# An antibody against the strands and loops of an Acinetobacter dehydrogenase

The surface in question was a run of strands, lined with aromatic and aliphatic side chains and bordered by loops rich in charged residues and histidines. It belonged to an anaerobic dehydrogenase from Acinetobacter, and an antibody Fv covered it. All structures and outcomes here came from computation, so treat them as plausible predictions that no experiment has checked.

Target: MKVQYFEGGMYEHMCPGCGYLHYIPVHYPFSNGNQWIFNGNLEKPTFEPIISINEYCNYFIKDGFIEYSVNCRHHLAGCKVELPELKLKNYRA

Starting antibody: VH: EVQLVQSGAEVKKPGSSVKVSCKASGGIFRNSHISWVRQAPGQGLEWMGVIRVYDDYTNYAQKFQGRVTITADESTSTAYMELSSLRSEDTAVYYCAREIDFFDKEGSWGQGTLVTVSS VL: NFMLTQPHSVSESPGKTVTISCTRSSGSIGRELVQWYQQRPGSAPTTVIYEDKKRPSGVPDRFSGSIDSSSNSASLTISGLKTEDEADYYCQSADGKTRTYVFGGGTKLTVL

Here is the predicted structure of the unmutated complex.
Amino acid sequence: MKVQYFEGGMYEHMCPGCGYLHYIPVHYPFSNGNQWIFNGNLEKPTFEPIISINEYCNYFIKDGFIEYSVNCRHHLAGCKVELPELKLKNYRA
Amino acid sequence: EVQLVQSGAEVKKPGSSVKVSCKASGGIFRNSHISWVRQAPGQGLEWMGVIRVYDDYTNYAQKFQGRVTITADESTSTAYMELSSLRSEDTAVYYCAREIDFFDKEGSWGQGTLVTVSS
Amino acid sequence: NFMLTQPHSVSESPGKTVTISCTRSSGSIGRELVQWYQQRPGSAPTTVIYEDKKRPSGVPDRFSGSIDSSSNSASLTISGLKTEDEADYYCQSADGKTRTYVFGGGTKLTVL
């Protein structure tokens, strides 16, 4: 799976641009009111609208691909790549 | 709030190895990048390497390739840095540092571990 | 590989403003995010600026960071200098290709 449910009504994915897991609120908004619509497909996820982690990492996720804004401050700026598969929760235990 | 607590000071002989621990509390350890940085007496900060805990991916500065090994144990929320073939110029304070991510706006540094290499 | 070059030392009087530069030798300074660290004598470093210009909680707003693409440099500006600002300051950035990090050589700030 490329995304996985995380507590608090969020979904997590690996961001290959910054190398961190990002958490996308779906069922409940963040304190700033941000909330996304998720298609429910863990293998080919789509989130709407565009995801803005901050002014330096902005992208959208569609059909299991992540497409970065050209304004991103990392090596995948302006690139479209397949989301990496998540390692399962029993990983490294 | 993330805290990083390092193991105590060590005195080592040339040619030996040292392994420094860095125990994290707070935050999500699985989503941590833990860097190791050293500072020789009177010198600046020198980045040694990093581990991404999520998948144990490591990168090392070229200077330390072949002598440094960075590891992490999720069950204890602890990162380790091992430096082998010690020389007198490896005498330094060794720091672990958790990198600031997009969801954690405060980075953390360990208190430092003095490693003295002398004959 | 790249280097980050800082002045070895700067000094200024209390109440004044100082700017510490951090020049990147290759690749664009604007491609990778810049952090700034303060280290008081005998202490571990602490973050004063992250993501080019953002301040962690507890860092006063007289600390500011900036990027200048034309000179390929970052700057830390400290206004209203206080004697407690006397410390070593380090910039840090990344090589996105190798996913490695580099510190600047450090700047000793003296408040006279």

Numbering ran sequentially along each chain. I will call antibody residues heavy or light.

At the start, the heavy chain lay across the strand carrying target Gly19 to Tyr23 and reached out to target Lys87. The light chain met target Asn54, Tyr56 and the loop around Arg73.

## The central strand and the rim

The mutant heavy Asn31Ser + Phe103Asp was predicted to bind far more weakly than the start, our running best. Heavy Asn31 had hydrogen-bonded to the backbone of target Leu21, while heavy Phe103 had rested against target His22, Tyr23 and Phe30. The mutant could not be placed reliably. Either the shorter serine or a charge among those rings might have been responsible.

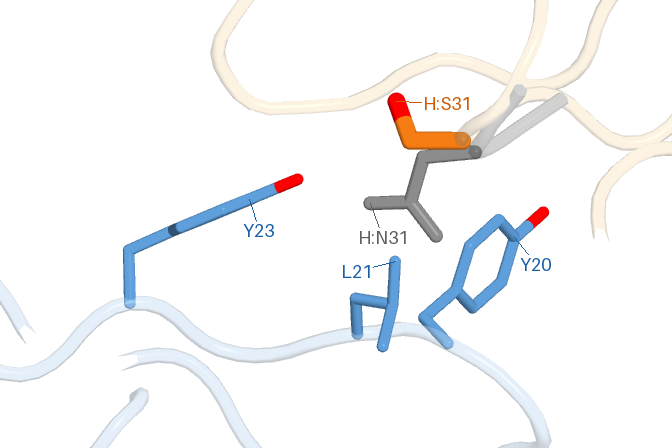
Heavy Asn31Ser is overlaid on the earlier pose, with the old side chain gray, the new one orange and target Tyr20, Leu21 and Tyr23 blue. Only one of the repeated predictions is pictured each time, with dashes for its possible hydrogen bonds; some don't hold up in repeat predictions, and the text doesn't count them.

With heavy Asp56Tyr + light Arg31Thr, predicted binding was also far weaker. The aspartate had held no steady contact, and the arginine had only grazed the loop around target Arg73, so the contacts did not explain why the pose became uncertain.

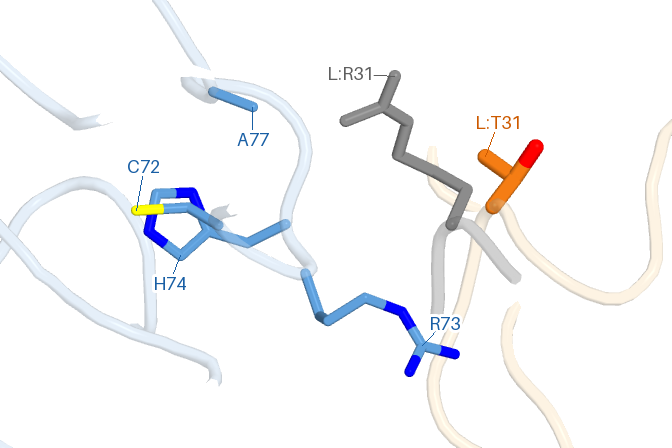
Light Arg31Thr is overlaid on the earlier pose beside target Cys72, Arg73, His74 and Ala77.

What about heavy Asp56Leu alone? This mutant was expected to bind far more weakly, and it found no dependable pose. The position therefore mattered in itself, perhaps through its charge or its influence on loop shape.

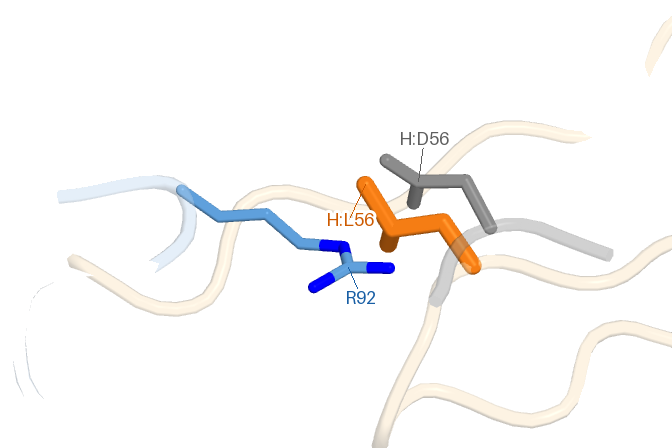
Heavy Asp56Leu is overlaid on the earlier pose near target Arg92.

Light Arg31Glu left predicted binding about the same. Like the arginine, the glutamate merely brushed target Arg73 and His74, which probably explained why reversing the charge mattered so little.

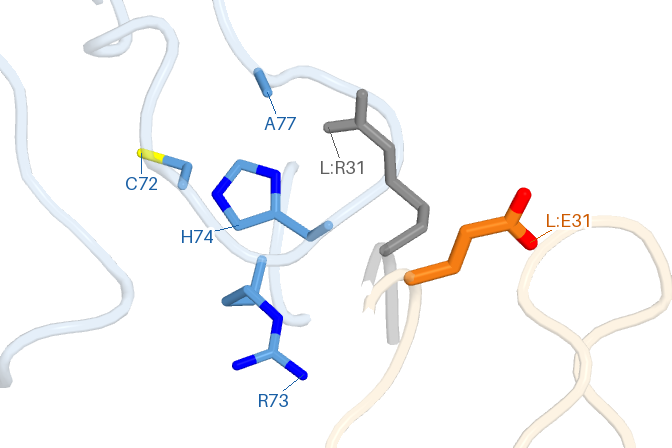
Light Arg31Glu appears with target Cys72, Arg73, His74 and Ala77.

## The aromatic contacts of the heavy chain

Heavy Tyr54Glu, in CDR-H2, was predicted to bind far more weakly. The tyrosine had lain against target Met14, Leu21 and Lys87 and hydrogen-bonded to that lysine's backbone. Glutamate gave no trustworthy pose, presumably because a carboxylate made a poor cover for this greasy patch.

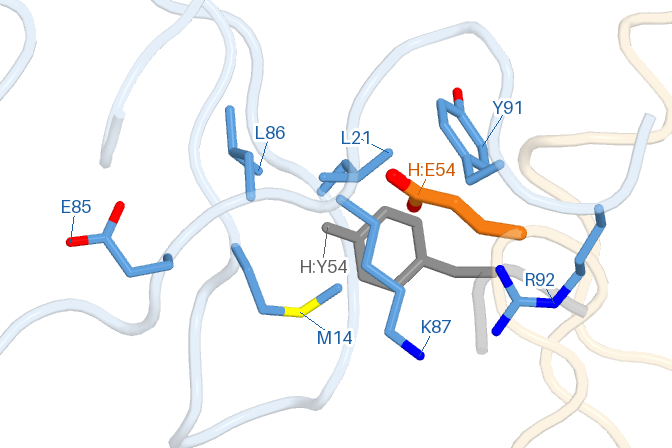
Heavy Tyr54Glu is overlaid on the earlier pose among target Met14, Leu21 and Lys87.

In CDR-H3, heavy Phe102Asp sharply weakened computed binding. The ring had leaned on target Ile53 and Asn54, and the mutant had no clear placement. Exchanging nonpolar contact for a charge seemed costly here.

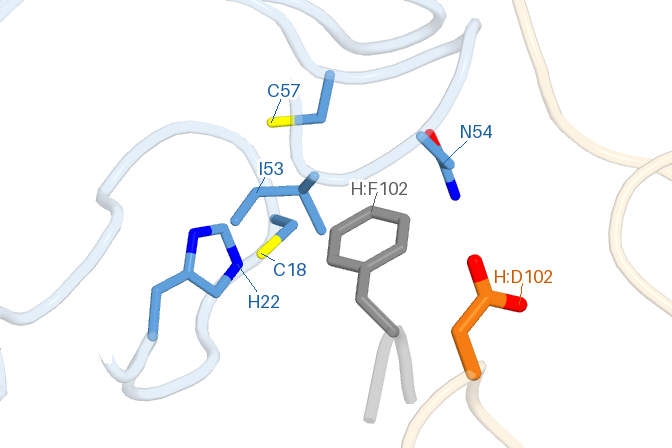
Heavy Phe102Asp is overlaid on the earlier pose near target Cys18, Ile53 and Asn54.

Next door, heavy Phe103Tyr was predicted to bind more tightly and became the running best. The ring stayed against target His22 and Tyr23, left Phe30, and added a hydrogen bond to the Tyr23 backbone, a plausible benefit of the new hydroxyl. Across the interface, light Arg31 engaged target His74, and light Lys97 settled against target His75.

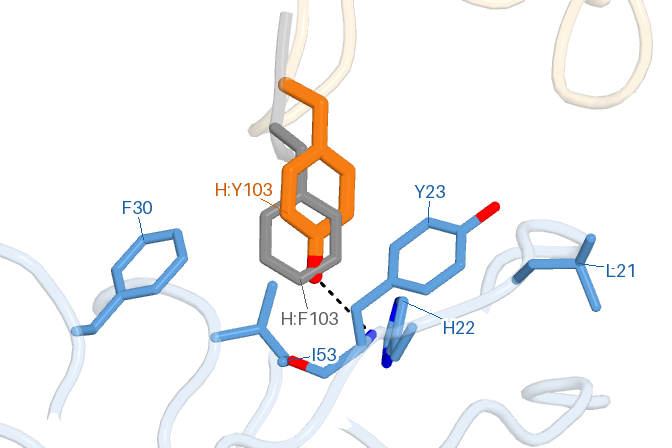
Heavy Phe103Tyr appears with target His22, Tyr23 and Phe30.

## Around target Tyr20 and Lys89

On that background, heavy Glu99Arg was expected to bind far more weakly. The glutamate had hydrogen-bonded to target Tyr20, whereas arginine left the pose uncertain. A long, positive side chain may have been hard to accommodate at the base of CDR-H3.

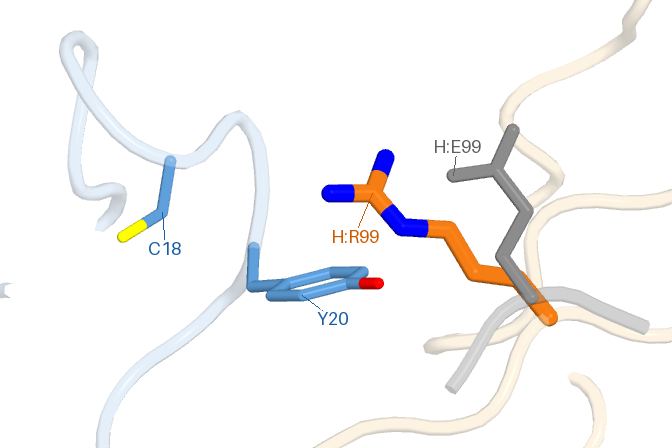
Heavy Glu99Arg is shown beside target Cys18 and Tyr20.

Heavy Asp56Asn + Ile100Val brought a large fall in predicted binding, with no reliable pose. In the running best, heavy Asp56 now formed a salt bridge with target Lys89, while heavy Ile100 only skimmed target Tyr20. Losing the charge was a likely cause, in keeping with the other replacements of this aspartate, although the valine could have contributed.

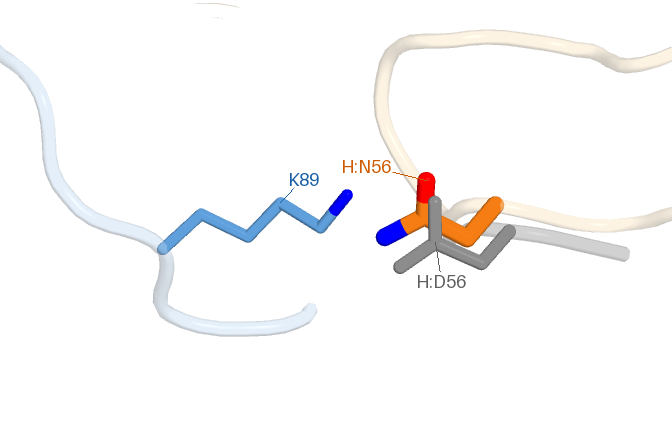
Heavy Asp56Asn is overlaid on the earlier pose beside target Lys89.

The mutant heavy Asp101Leu + Phe102Asp was modelled as binding more weakly. Leucine preserved the contact with target Tyr20, but the new aspartate lost target Ile53 and scarcely reached Asn54. Hydrogen bonds to target Tyr23, His74 and Lys89 also went, despite new contacts with Gly19 and Glu55. The setback was milder than for heavy Phe102Asp alone, possibly because the loop's net charge was preserved, though the background differed too.

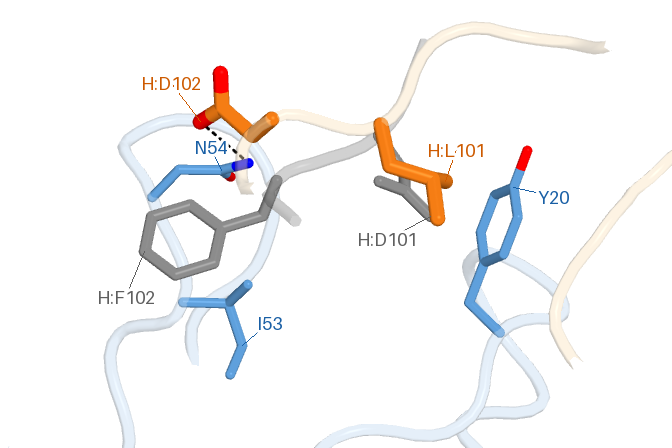
Heavy Asp101Leu + Phe102Asp appears with target Tyr20, Ile53 and Asn54.

Heavy Glu99Leu was predicted to bind far more tightly and was carried forward. The leucine gave up the hydrogen bond to target Tyr20 and made no lasting contact of its own. Instead, heavy Asp101 bonded to that tyrosine, the backbone of heavy Phe102 bonded to target Asn54, and heavy Ile28 met target Phe6, while CDR-H3 lost contacts with target Ile53 and Tyr23. My inference is that an uncharged residue seated the loop better than either glutamate or arginine.

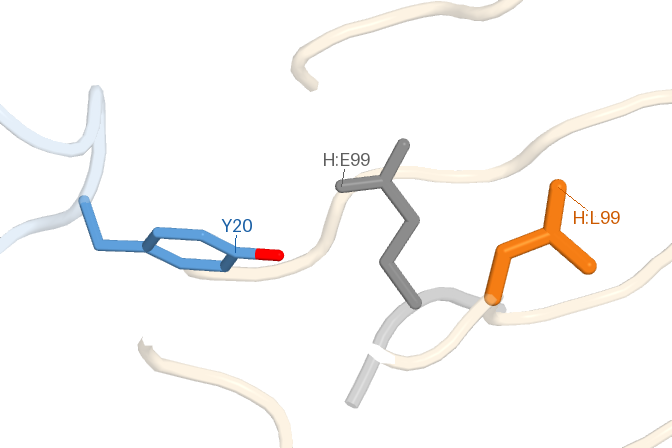
Heavy Glu99Leu is shown beside target Tyr20.

## The third loops of both chains

For light Arg99Phe, in CDR-L3, predicted binding hardly moved. The arginine had by now only a glancing contact with target Cys18 and Gly19, and phenylalanine made no steady one. Heavy Phe102 gained target Gly17 and Cys18 but lost Arg73, and heavy Ile28 left target Phe6 and Tyr23, apparently an even trade.

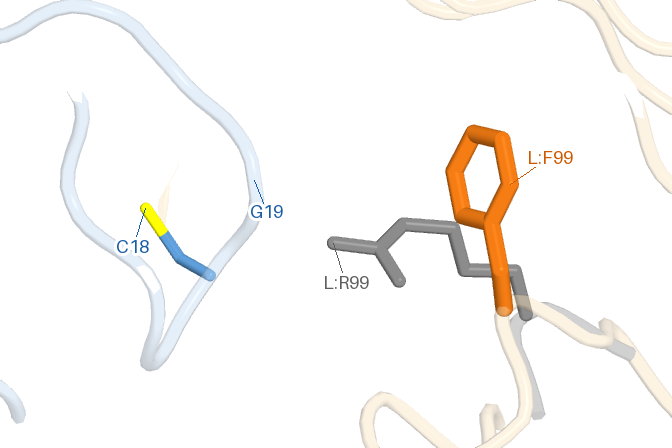
Light Arg99Phe appears with target Cys18 and Gly19.

Heavy Glu106Pro + light Arg99Phe was expected to bind more tightly, and the pair entered the running best. Neither new residue held on to the target. However, heavy Ile100 gained a backbone hydrogen bond to target Tyr20, heavy Phe102 met the same tyrosine, and light Arg31 paired backbones with target His74. Heavy Asp101 lost its hydrogen bond and heavy Ile28 its packing. Since the light change alone had been neutral, the proline probably helped, perhaps by stiffening CDR-H3, though it may have needed its partner.

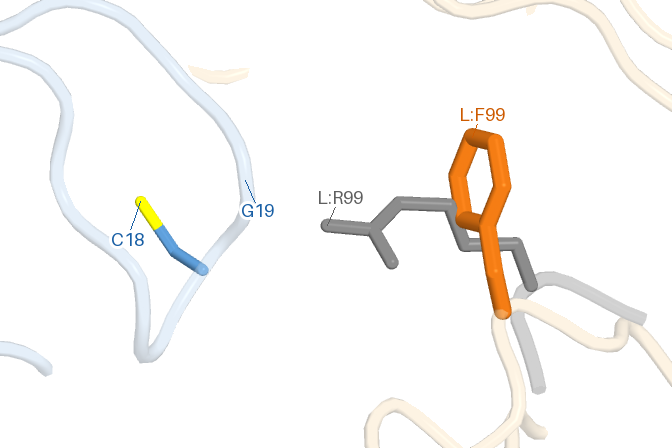
Light Arg99Phe, from the double mutant, appears with target Cys18 and Gly19.

## From the central strand to target Tyr56

Heavy Phe102Tyr was predicted to bind about as tightly as the running best. The ring kept target Tyr20 and exchanged Cys18 and Ile53 for His22, while light Lys54 lost its hydrogen bond to target Tyr56. The added hydroxyl offered no evident advantage.

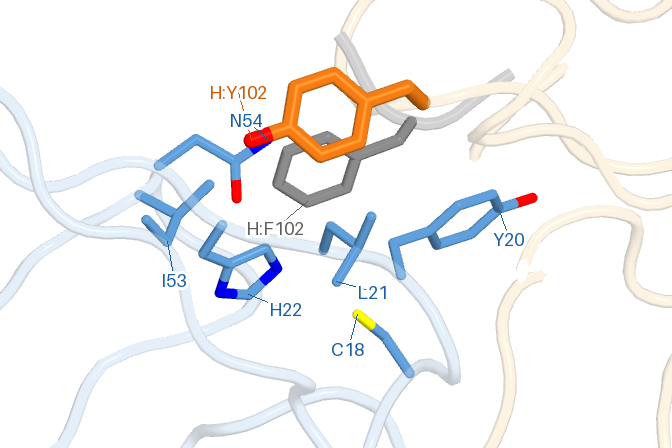
Heavy Phe102Tyr is shown among target Cys18, Tyr20, His22 and Ile53.

In CDR-H1, heavy Asn31Trp made computed binding far weaker. Asparagine had fitted against target Tyr20 and Leu21, bonding to the Leu21 backbone. Tryptophan yielded no convincing pose and was probably too bulky for that close approach.

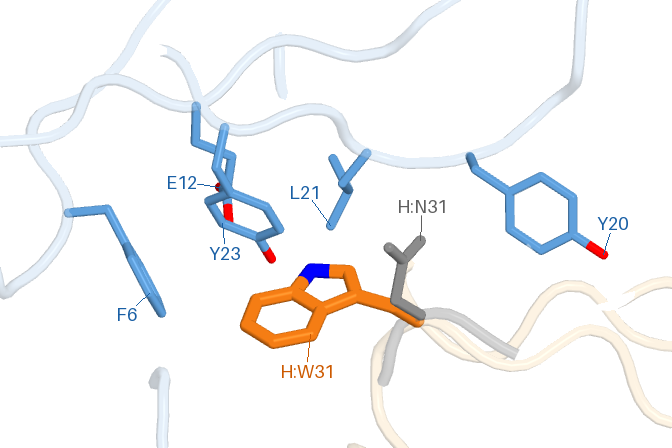
Heavy Asn31Trp is overlaid on the earlier pose near target Tyr20, Leu21 and Tyr23.

Light Glu51Ile, in CDR-L2, made no appreciable difference to predicted binding. Isoleucine still lay against target Tyr56, although the hydrogen bonds to it from light Glu51 and Lys54 disappeared. Nonpolar contact with the ring appeared to suffice.

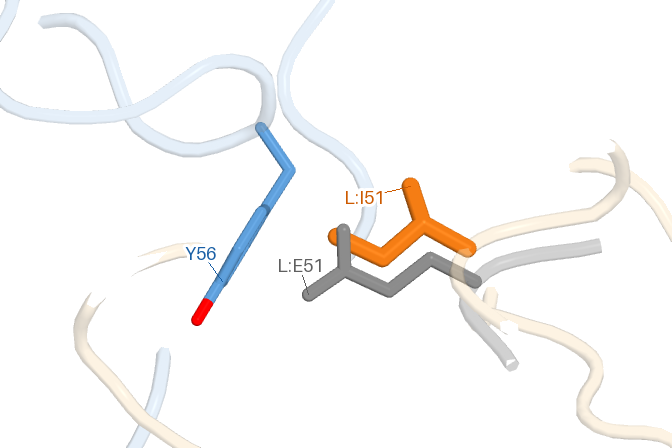
Light Glu51Ile is shown beside target Tyr56.

With heavy Phe102Pro, the antibody was expected to bind about equally well. Proline retained target Tyr20 but lost Cys18 and Ile53. Meanwhile, heavy Tyr103 regained target Tyr23, and light Lys54 lost its bond to target Tyr56. In this background, a small nonpolar ring apparently served as well as an aromatic one.

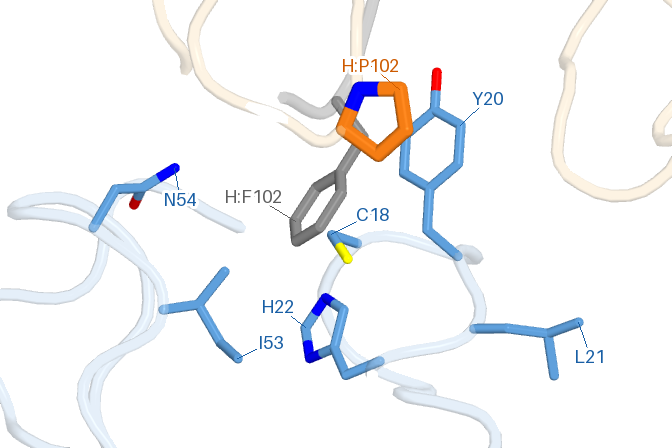
Heavy Phe102Pro appears among target Cys18, Tyr20, His22 and Ile53.

## The whole interface

The best design of the series carried heavy Glu99Leu + Phe103Tyr + Glu106Pro and light Arg99Phe. It had a confidently modelled interface and was predicted to bind far more tightly than the start.

Its sequence: VH: EVQLVQSGAEVKKPGSSVKVSCKASGGIFRNSHISWVRQAPGQGLEWMGVIRVYDDYTNYAQKFQGRVTITADESTSTAYMELSSLRSEDTAVYYCARLIDFYDKPGSWGQGTLVTVSS VL: NFMLTQPHSVSESPGKTVTISCTRSSGSIGRELVQWYQQRPGSAPTTVIYEDKKRPSGVPDRFSGSIDSSSNSASLTISGLKTEDEADYYCQSADGKTFTYVFGGGTKLTVL

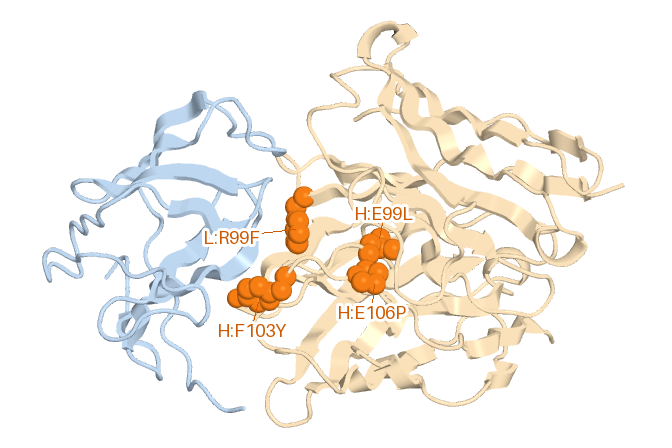
The final complex is shown with the target pale blue, the antibody pale orange and side chains that differ from the start as orange spheres.

So what did this target want? Along the central strand, the predictions favored a compact hydrogen-bonding residue, heavy Asn31, against the backbone, and an aromatic one, heavy Tyr54, over target Met14 and Leu21. They also favored an acid, heavy Asp56, near target Lys89. Heavy Arg30 and light Asp52 formed salt bridges with target Glu12 and Arg73 respectively, and heavy His33 bonded to target Gly19 and Tyr20, but these antibody residues were never varied.

In CDR-H3, the predictions preferred leucine at heavy 99, tyrosine at heavy 103 and, alongside light Phe99, proline at heavy 106. None of these kept a steady target contact in the final model, which suggested that loop shape counted alongside direct contact. Heavy 102 accepted phenylalanine, tyrosine or proline, and light 31 and 51 each tolerated a very different side chain. The changes to avoid, by these predictions, were acids in place of the heavy chain's contacting rings, bulk at heavy 31, arginine at heavy 99 and the loss of heavy Asp56.